Mutating a minibinder against an activator of Hsp90 ATPase homologue

The target was the activator of Hsp90 ATPase homologue 1/2-like C-terminal domain-containing protein from Bacillales.

Target sequence: MEHNTIEQEIFIDAPVQKVWEFVSAPAWWVGENGPDHITIDGNRVVAECKYGRFPVLIETTNAPSSIACRWASSYPGEEPKAGNSTLVEFSLTPENGGTQLKVTESGFAHLDAPESDQIRFFEENSEGWSMMLNVIKDRAQ

Starting minibinder sequence: SRLERLREVVREFRRAVEESEEVSEEDREEALELIEEMEEAESPKEIAELAKEFVRRFGDRPGMDAILIAFVREMQKILGGFEFMYIIRPD

Here is the predicted structure of the unmutated complex.
């Protein structure tokens, strides 16, 4: 059983542009109301709050349909780099008057950690994306 | 195990609360009751839920803020990103 790529989808009864406004905000999944601070330097975004910081590297943006970024998903607060980071991609497709939103997070098998940790990180983030997809659905509808 | 690592962080947190000269005795007693629940927790998820409650109840109390920030940052080193964000996020 491979634990490298999470893929989840949800249908949102809202126009693509409205959903895009939520998912295109850099590091939107980091905080419910957003961070206290956002620092942007090129493709590097740092979301900061009282208890921590969450650096994210934006890799591609194709408004209003997709955005891809890297984060150190299992080492929160670390700068994303080889061995500590995964690739997060959001894809939006118009469907039946609403939006089909897909998230993928990949690269868990390439993390510089024991396989048991890689699997744990995969499982934890699978639960996290399930929760966050419902959060965005509730907000956008 | 993650649980054993988290329990060690909780023990350090208890010590900081007990030894603080800035935390009121009322706040100390209330905080130590919740810390006891964390020490009895049988999973990282239980500890994370109790930590969220601690942040909610004590995040703005005099003397507790610095201790709590240190505690939460130590938990960050053990928890995954979503577990950590759960603790620090308002509902």
């Amino acid at each position: 059983m491979e634990h490298n790529t999470i893929e989840q989808e949800i249908f949102i009864d809202a126009p693509v542009q409205k959903v895009w406004e939520f998912v295109s905000a850099p590091a939107w999944w980091v905080g419910e109301n957003g961070p206290d601070h956002i620092t942007i330097d090129g493709n590097r975004v740092v979301a900061e709050c009282k208890y921590g910081r969450f650096p994210v590297l934006i890799e591609t943006t194709n408004a209003p349909s997709s955005i891809a970024c890297r984060w150190a998903s299992s080492y929160p607060g670390e700068e994303p780099k080889a061995g500590n980071s995964t690739l997060v991609e959001f894809s939006l497709t118009p469907e039946n008057g609403g939006t089909q939103l897909k998230v993928t997070e990949s690269g868990f098998a390439h993390l510089d950690a024991p396989e048991s940790d890689q699997i744990r990180f995969f499982e934890e983030n699978s639960e996290g994306w399930s929760m966050m997809l419902n959060v965005i659905k509730d907000r956008a509808q | 195990s993650r649980l054993e690592r988290l329990r060690e962080v909780v023990r350090e947190f208890r010590r900081a609360v007990e030894e603080s000269e800035e935390v009121s005795e009322e706040d100390r007693e209330e905080a130590l009751e919740l810390i006891e629940e964390m020490e009895e927790a049988e999973s990282p998820k239980e500890i994370a839920e109790l930590a969220k409650e601690f942040v909610r109840r004590f995040g703005d109390r005099p003397g507790m803020d610095a201790i709590l920030i240190a505690f939460v940052r130590e938990m960050q080193k053990i928890l995954g990103g979503f577990e950590f964000m759960y603790i620090i996020r308002p509902d």

All structures and binding effects described here were predicted by computation, and none was measured.

The first mutant carried G81N/F84V/R89E, and the predicted outcome for engagement of the target was a loss. In the starting binder, G81 made a backbone hydrogen bond with target S73, F84 lay against target Y51, F54 and P76, and R89 against target G31 and E32. The mutant could not be placed reliably. A smaller side chain at 84 or an acid near target E32 may have hurt, but the effects were inseparable. The starting sequence remained the working design.

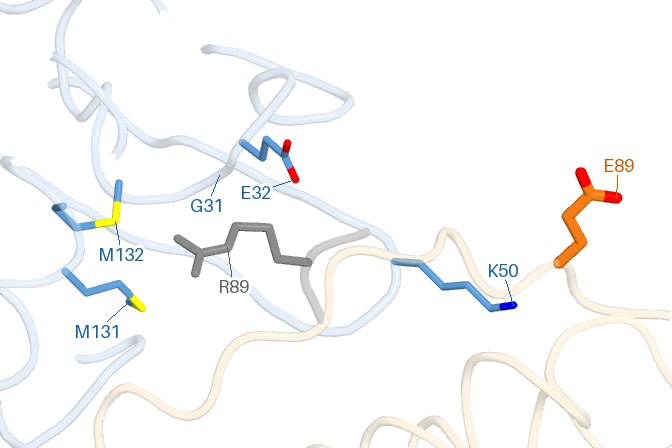
R89E is overlaid on the earlier pose near target G31 and E32, with the old side chain gray, the new one orange and target residues blue. Here and below, any dashes link polar atoms that lie close in one sampled model; some don't hold up in repeat predictions, and the text doesn't count them.

For the Q76Y mutant, binding was predicted to deteriorate. Binder Q76, in helix 4, had rested on target P76 and hydrogen-bonded to its backbone. No dependable pose emerged with tyrosine, so a poor fit of the bulky, rigid ring was only a possible explanation.

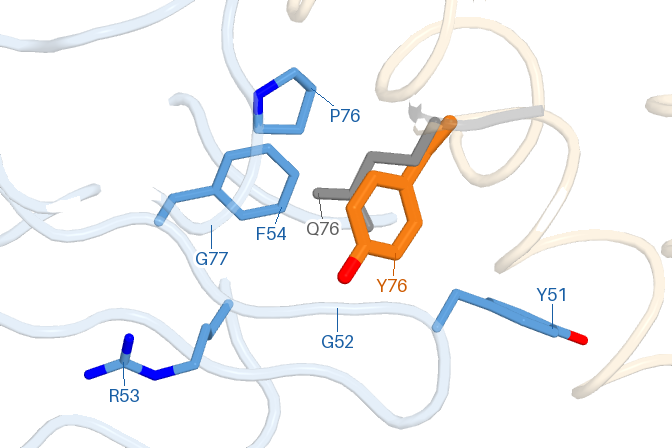
Q76Y is shown near target Y51, F54 and P76.

All told, the D65E/F82L/R89M mutant was predicted to bind far more strongly, and it became the working design. In a shifted pose, the longer E65 formed a salt bridge with target K50. L82, in helix 5, kept the phenylalanine's contacts with target W71, N125, G128, W129 and M132, but not W29. Loop residue 89 left target G31 and E32 and, as methionine, settled among target F22, W28, W29, M132 and V135, a nonpolar surface suited to its flexible, uncharged chain. No single mutation could be credited from this comparison.

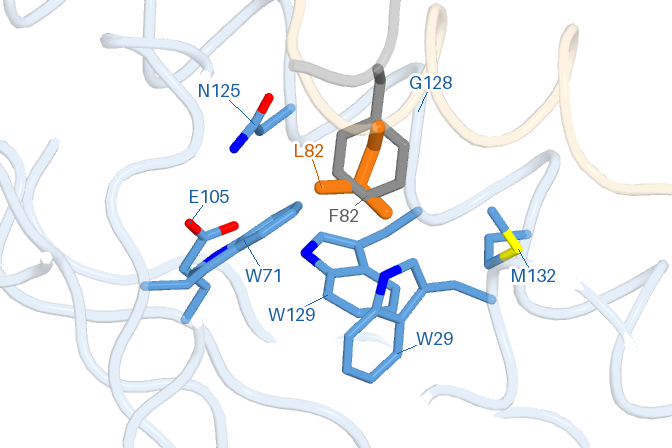
F82L is shown among target W29, W71, W129 and M132.

The computed binding call for G59S/L82S/P90R was a large loss. Binder loop residues G59 and P90 had made backbone hydrogen bonds to target K50 and R139, respectively, and L82 had sat against target W71, W129 and M132. Small, polar serine would fill that hydrophobic site poorly, although three mutations and no trustworthy pose left the cause open.

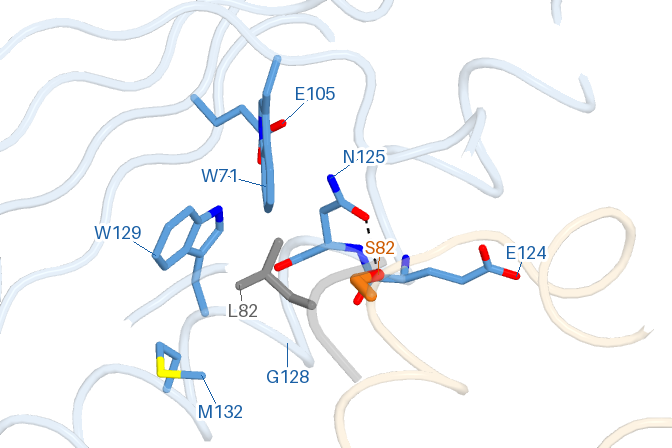
L82S is shown with target W71, G128, W129 and M132.

The predicted outcome of F68 and Q81, introduced together as L68F/G81Q, was an improvement, and both mutations were carried forward. In helix 4, L68 had only grazed target Y51, whereas F68 packed against it. In helix 5, G81 had offered a backbone hydrogen bond to target N125; glutamine instead lay against target W71, S73 and P76 and hydrogen-bonded to the S73 backbone. The added packing perhaps outweighed the contacts with target K50 and Y51 lost elsewhere.

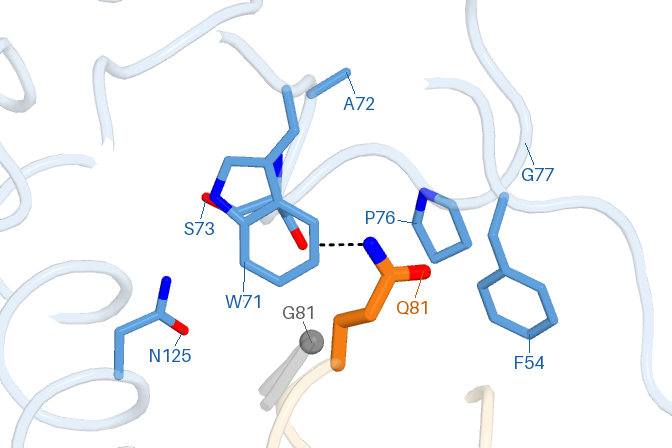
G81Q is shown beside target W71, S73 and P76.

For the Y86M mutant, modelled binding deteriorated sharply. Binder Y86, in helix 5, had covered target M131 and V135, while methionine found no lasting contact. A broad ring apparently suited this nonpolar face of the target helix better than a slender chain did.

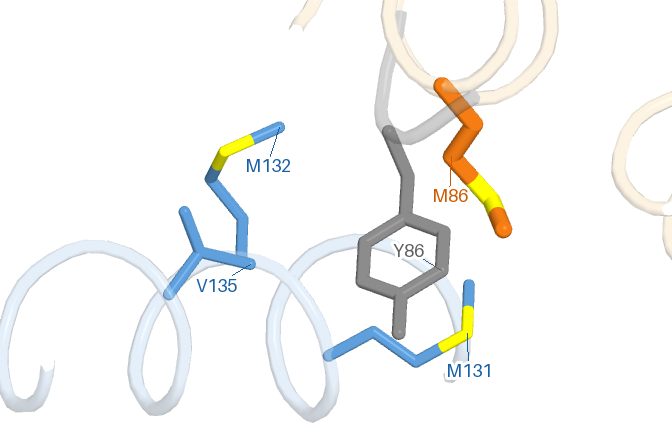
Y86M is shown near target M131, M132 and V135.

Overall, the Q76M mutant was expected to bind far more strongly, and it became the working design. By this stage binder Q76 only brushed target Y51 and P76, whereas methionine packed against target F54 and P76. Replacing a polar amide with a flexible thioether probably suited these nonpolar rings, without the bulk of the earlier tyrosine. Elsewhere, binder K52 and V55 gained contacts with target E32 and K50, respectively, while a few other contacts lapsed.

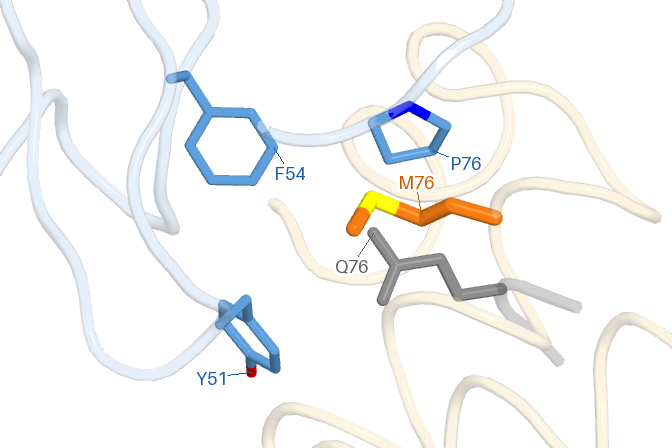
Q76M is shown with target Y51, F54 and P76.

The binding call for L82F was a large predicted loss. Phenylalanine kept the leucine's target partners, W71, G128, W129 and M132, and added N125, but the binder shifted and lost the contacts just gained by its K52 and V55. The larger ring may have kept the rest of the interface from seating well. This reversal isolated position 82 and supported leucine there, even though phenylalanine touched more of the target.

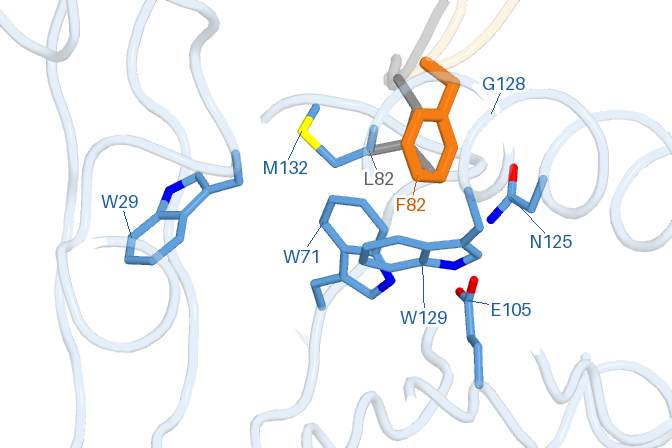
L82F is shown among target W71, N125, W129 and M132.

The modelled outcome of V55T for target engagement was a large loss. Binder V55, in helix 3, had leaned on target K50 and Y51, but threonine held no stable contact. The pose moved, and binder F68 also left target Y51. Because threonine is close to valine in size and shape, the exchange of a methyl for a polar hydroxyl was the likely problem.

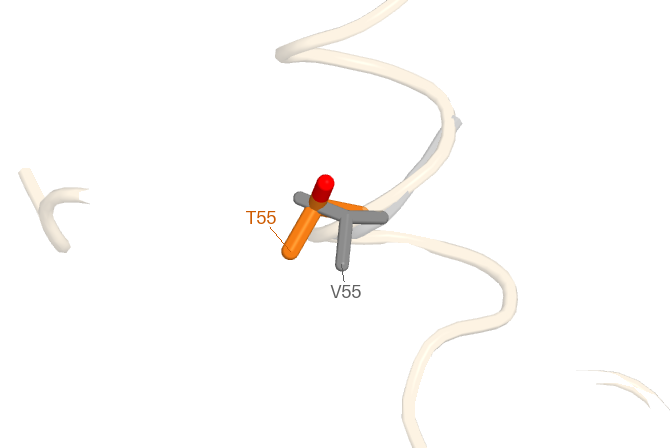
V55T is shown with the old binder laid onto the new pose and no target residue near enough to draw.

For the F84Y mutant, predicted binding fell steeply. Binder F84, in helix 5, had packed against target Y51. Tyrosine retained that contact, hydrogen-bonded to the same residue's backbone and reached target F54, so its own contacts did not explain the result. Accommodating the hydroxyl may have caused the accompanying shift, which parted binder K52 and V55 from target E32 and K50.

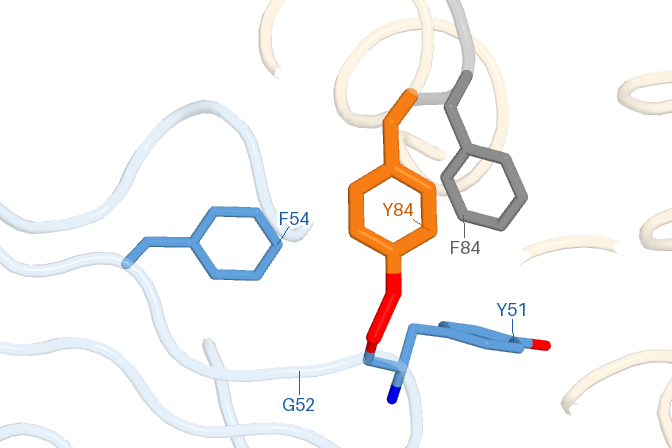
F84Y is shown beside target Y51, G52 and F54.

Taken together, I78V/I88T/M89V made the predicted binding far weaker. Binder position 78 scarcely met target E124 in either form. I88 had packed against target G31, E32 and Y51, and M89 against target W29, M132 and V135; T88 merely skimmed target Y51, and V89 target R139. The shorter side chains at 88 and 89 probably gave up useful packing, though neither mutation was tested alone.

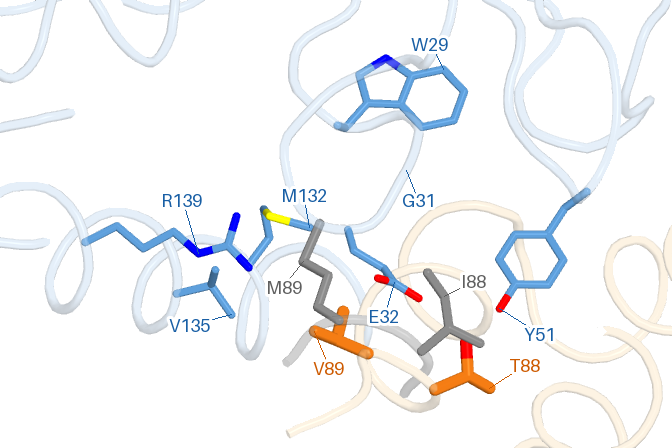
M89V and I88T are shown with target W29, E32, Y51, M132 and V135.

The computed call for Q81G/M85F/Y86I was a large loss of binding. Binder Q81 had contacted target F54, W71 and P76 and hydrogen-bonded to the backbone of target A72 and S73; glycine kept almost none of this. F85 added target G31, C49 and Y51 to the methionine's partners, V30 and F54. I86 kept target M131 but traded V135 for G128 and M132. The new contacts apparently could not make up for what was removed.

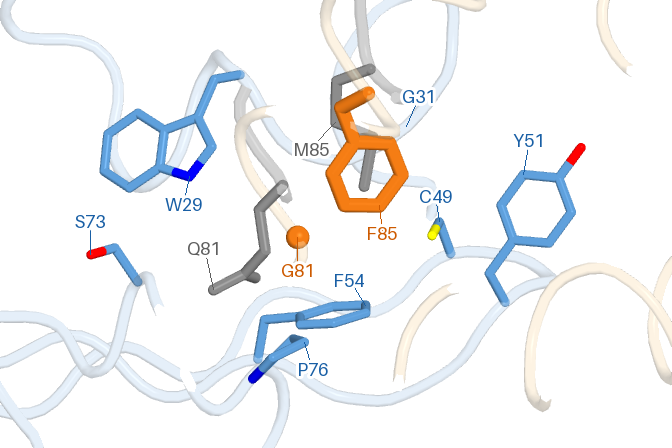
M85F and Q81G are shown near target C49, Y51, F54, S73 and P76.

The expected outcome of V55Q/R73E/M85S was much poorer engagement. In a shifted pose, Q55 retained only a faint touch on target Y51, and E73 lost the arginine's contact with target P76. S85 touched target W29 and hydrogen-bonded to its backbone, but gave up the methionine's packing on target V30 and F54. Polar groups seemed poor substitutes for nonpolar packing at 55 and 85, though the charge reversal at 73 may also have mattered.

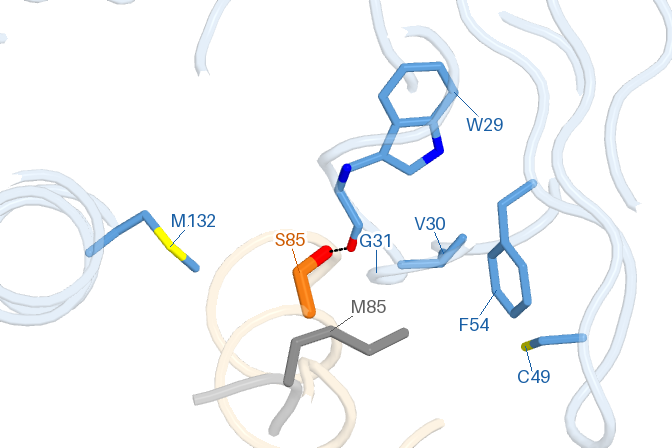
M85S is shown with target W29, V30 and F54.

For the Y86K mutant, binding was predicted to worsen greatly. Lysine still touched target M131 but lost the tyrosine's contact with target V135, and binder K52 and I88 came away from target E32. As with methionine, a narrow, flexible chain seemed unable to replace the ring, and this one also brought a charge to a nonpolar patch.

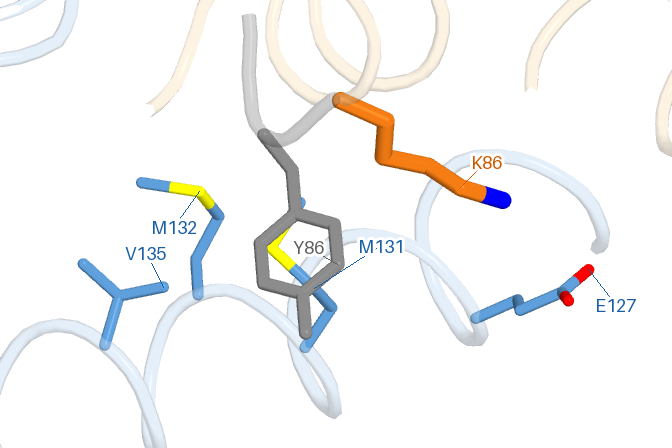
Y86K is shown near target E127, M131 and V135.

All told, the K52F/Q81L/I88N mutant was computed to bind far more weakly, and it had no reliable pose. Binder K52 had lain against the acidic target E32, Q81 had hydrogen-bonded to the target backbone, and I88 had packed against target G31, E32 and Y51. Removing the positive charge, the amide or the hydrophobic side chain could each have contributed.

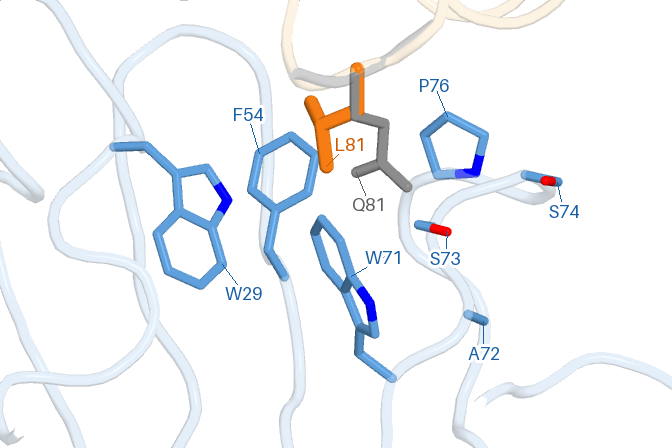
Q81L is shown among target F54, W71, A72 and S73.

The binding call for M76G/I88L was a large predicted loss. Glycine gave up the methionine's packing on target F54 and hardly reached target P76. L88 kept target Y51 but exchanged G31 and E32 for F54 as the binder moved. Losing the side chain at 76 was a plausible cause, particularly as glycine also tends to destabilize helices, but a contribution from I88L could not be excluded.

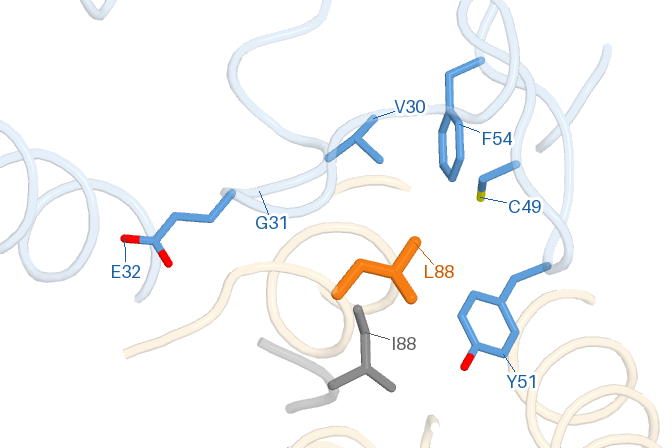
I88L is shown with target G31, E32, Y51 and F54.

The predicted outcome of F68E/P90K for engagement of the target was a loss. E68 still packed against target Y51, and added a hydrogen bond to it and a salt bridge with target K50. K90 replaced the proline's packing on target E32 and N33 with a backbone hydrogen bond to target R139. The new polar bonds may not have repaid the cost of stripping water from a carboxylate or loosening the binder's tail.

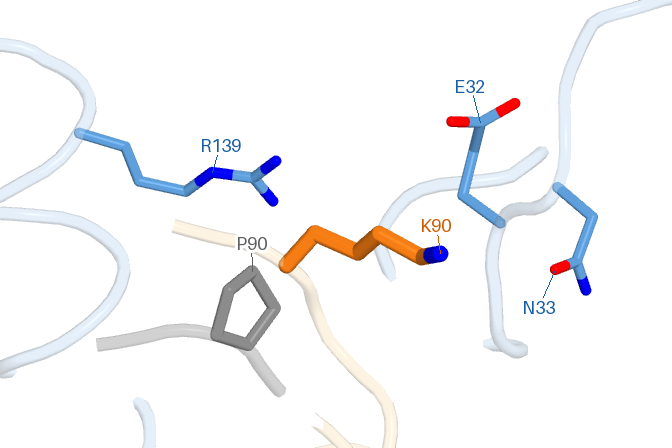
P90K is shown near target E32, N33 and R139.

The best design overall therefore carried D65E/L68F/Q76M/G81Q/F82L/R89M. It was predicted to bind far better than the starting minibinder, and its interface was modelled with confidence.

Final sequence: SRLERLREVVREFRRAVEESEEVSEEDREEALELIEEMEEAESPKEIAELAKEFVRRFGDRPGMEAIFIAFVREMMKILGQLEFMYIIMPD

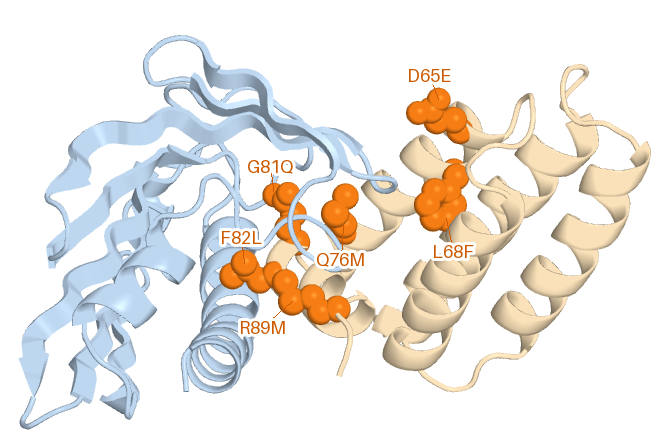
The final complex is shown with the target pale blue, the binder pale orange and the side chains that differ from the start as orange spheres.

The predictions favored a largely hydrophobic interface carried by binder helices 4 and 5 and the following loop. Along the target's W29, W71, W129, M131, M132 and V135, they preferred leucine at binder position 82 and the tyrosine ring at 86. Around target K50, Y51, F54 and P76, they preferred valine at binder position 55, flexible methionine at 76 and phenylalanine at 84. Single mutations supported each of these choices. Evidence from combined mutations, and thus less certain, pointed to glutamine at 81 for hydrogen bonds to the target backbone, phenylalanine at 68, isoleucine at 88 and methionines at 85 and 89.

The predictions argued against aromatic rings at binder positions 76 and 82, hydroxyls at 55 and 84, flexible chains at 86, and small or polar replacements in the hydrophobic contact surface. An extra hydrogen bond or salt bridge did not ensure better predicted binding, especially when established packing was lost with it.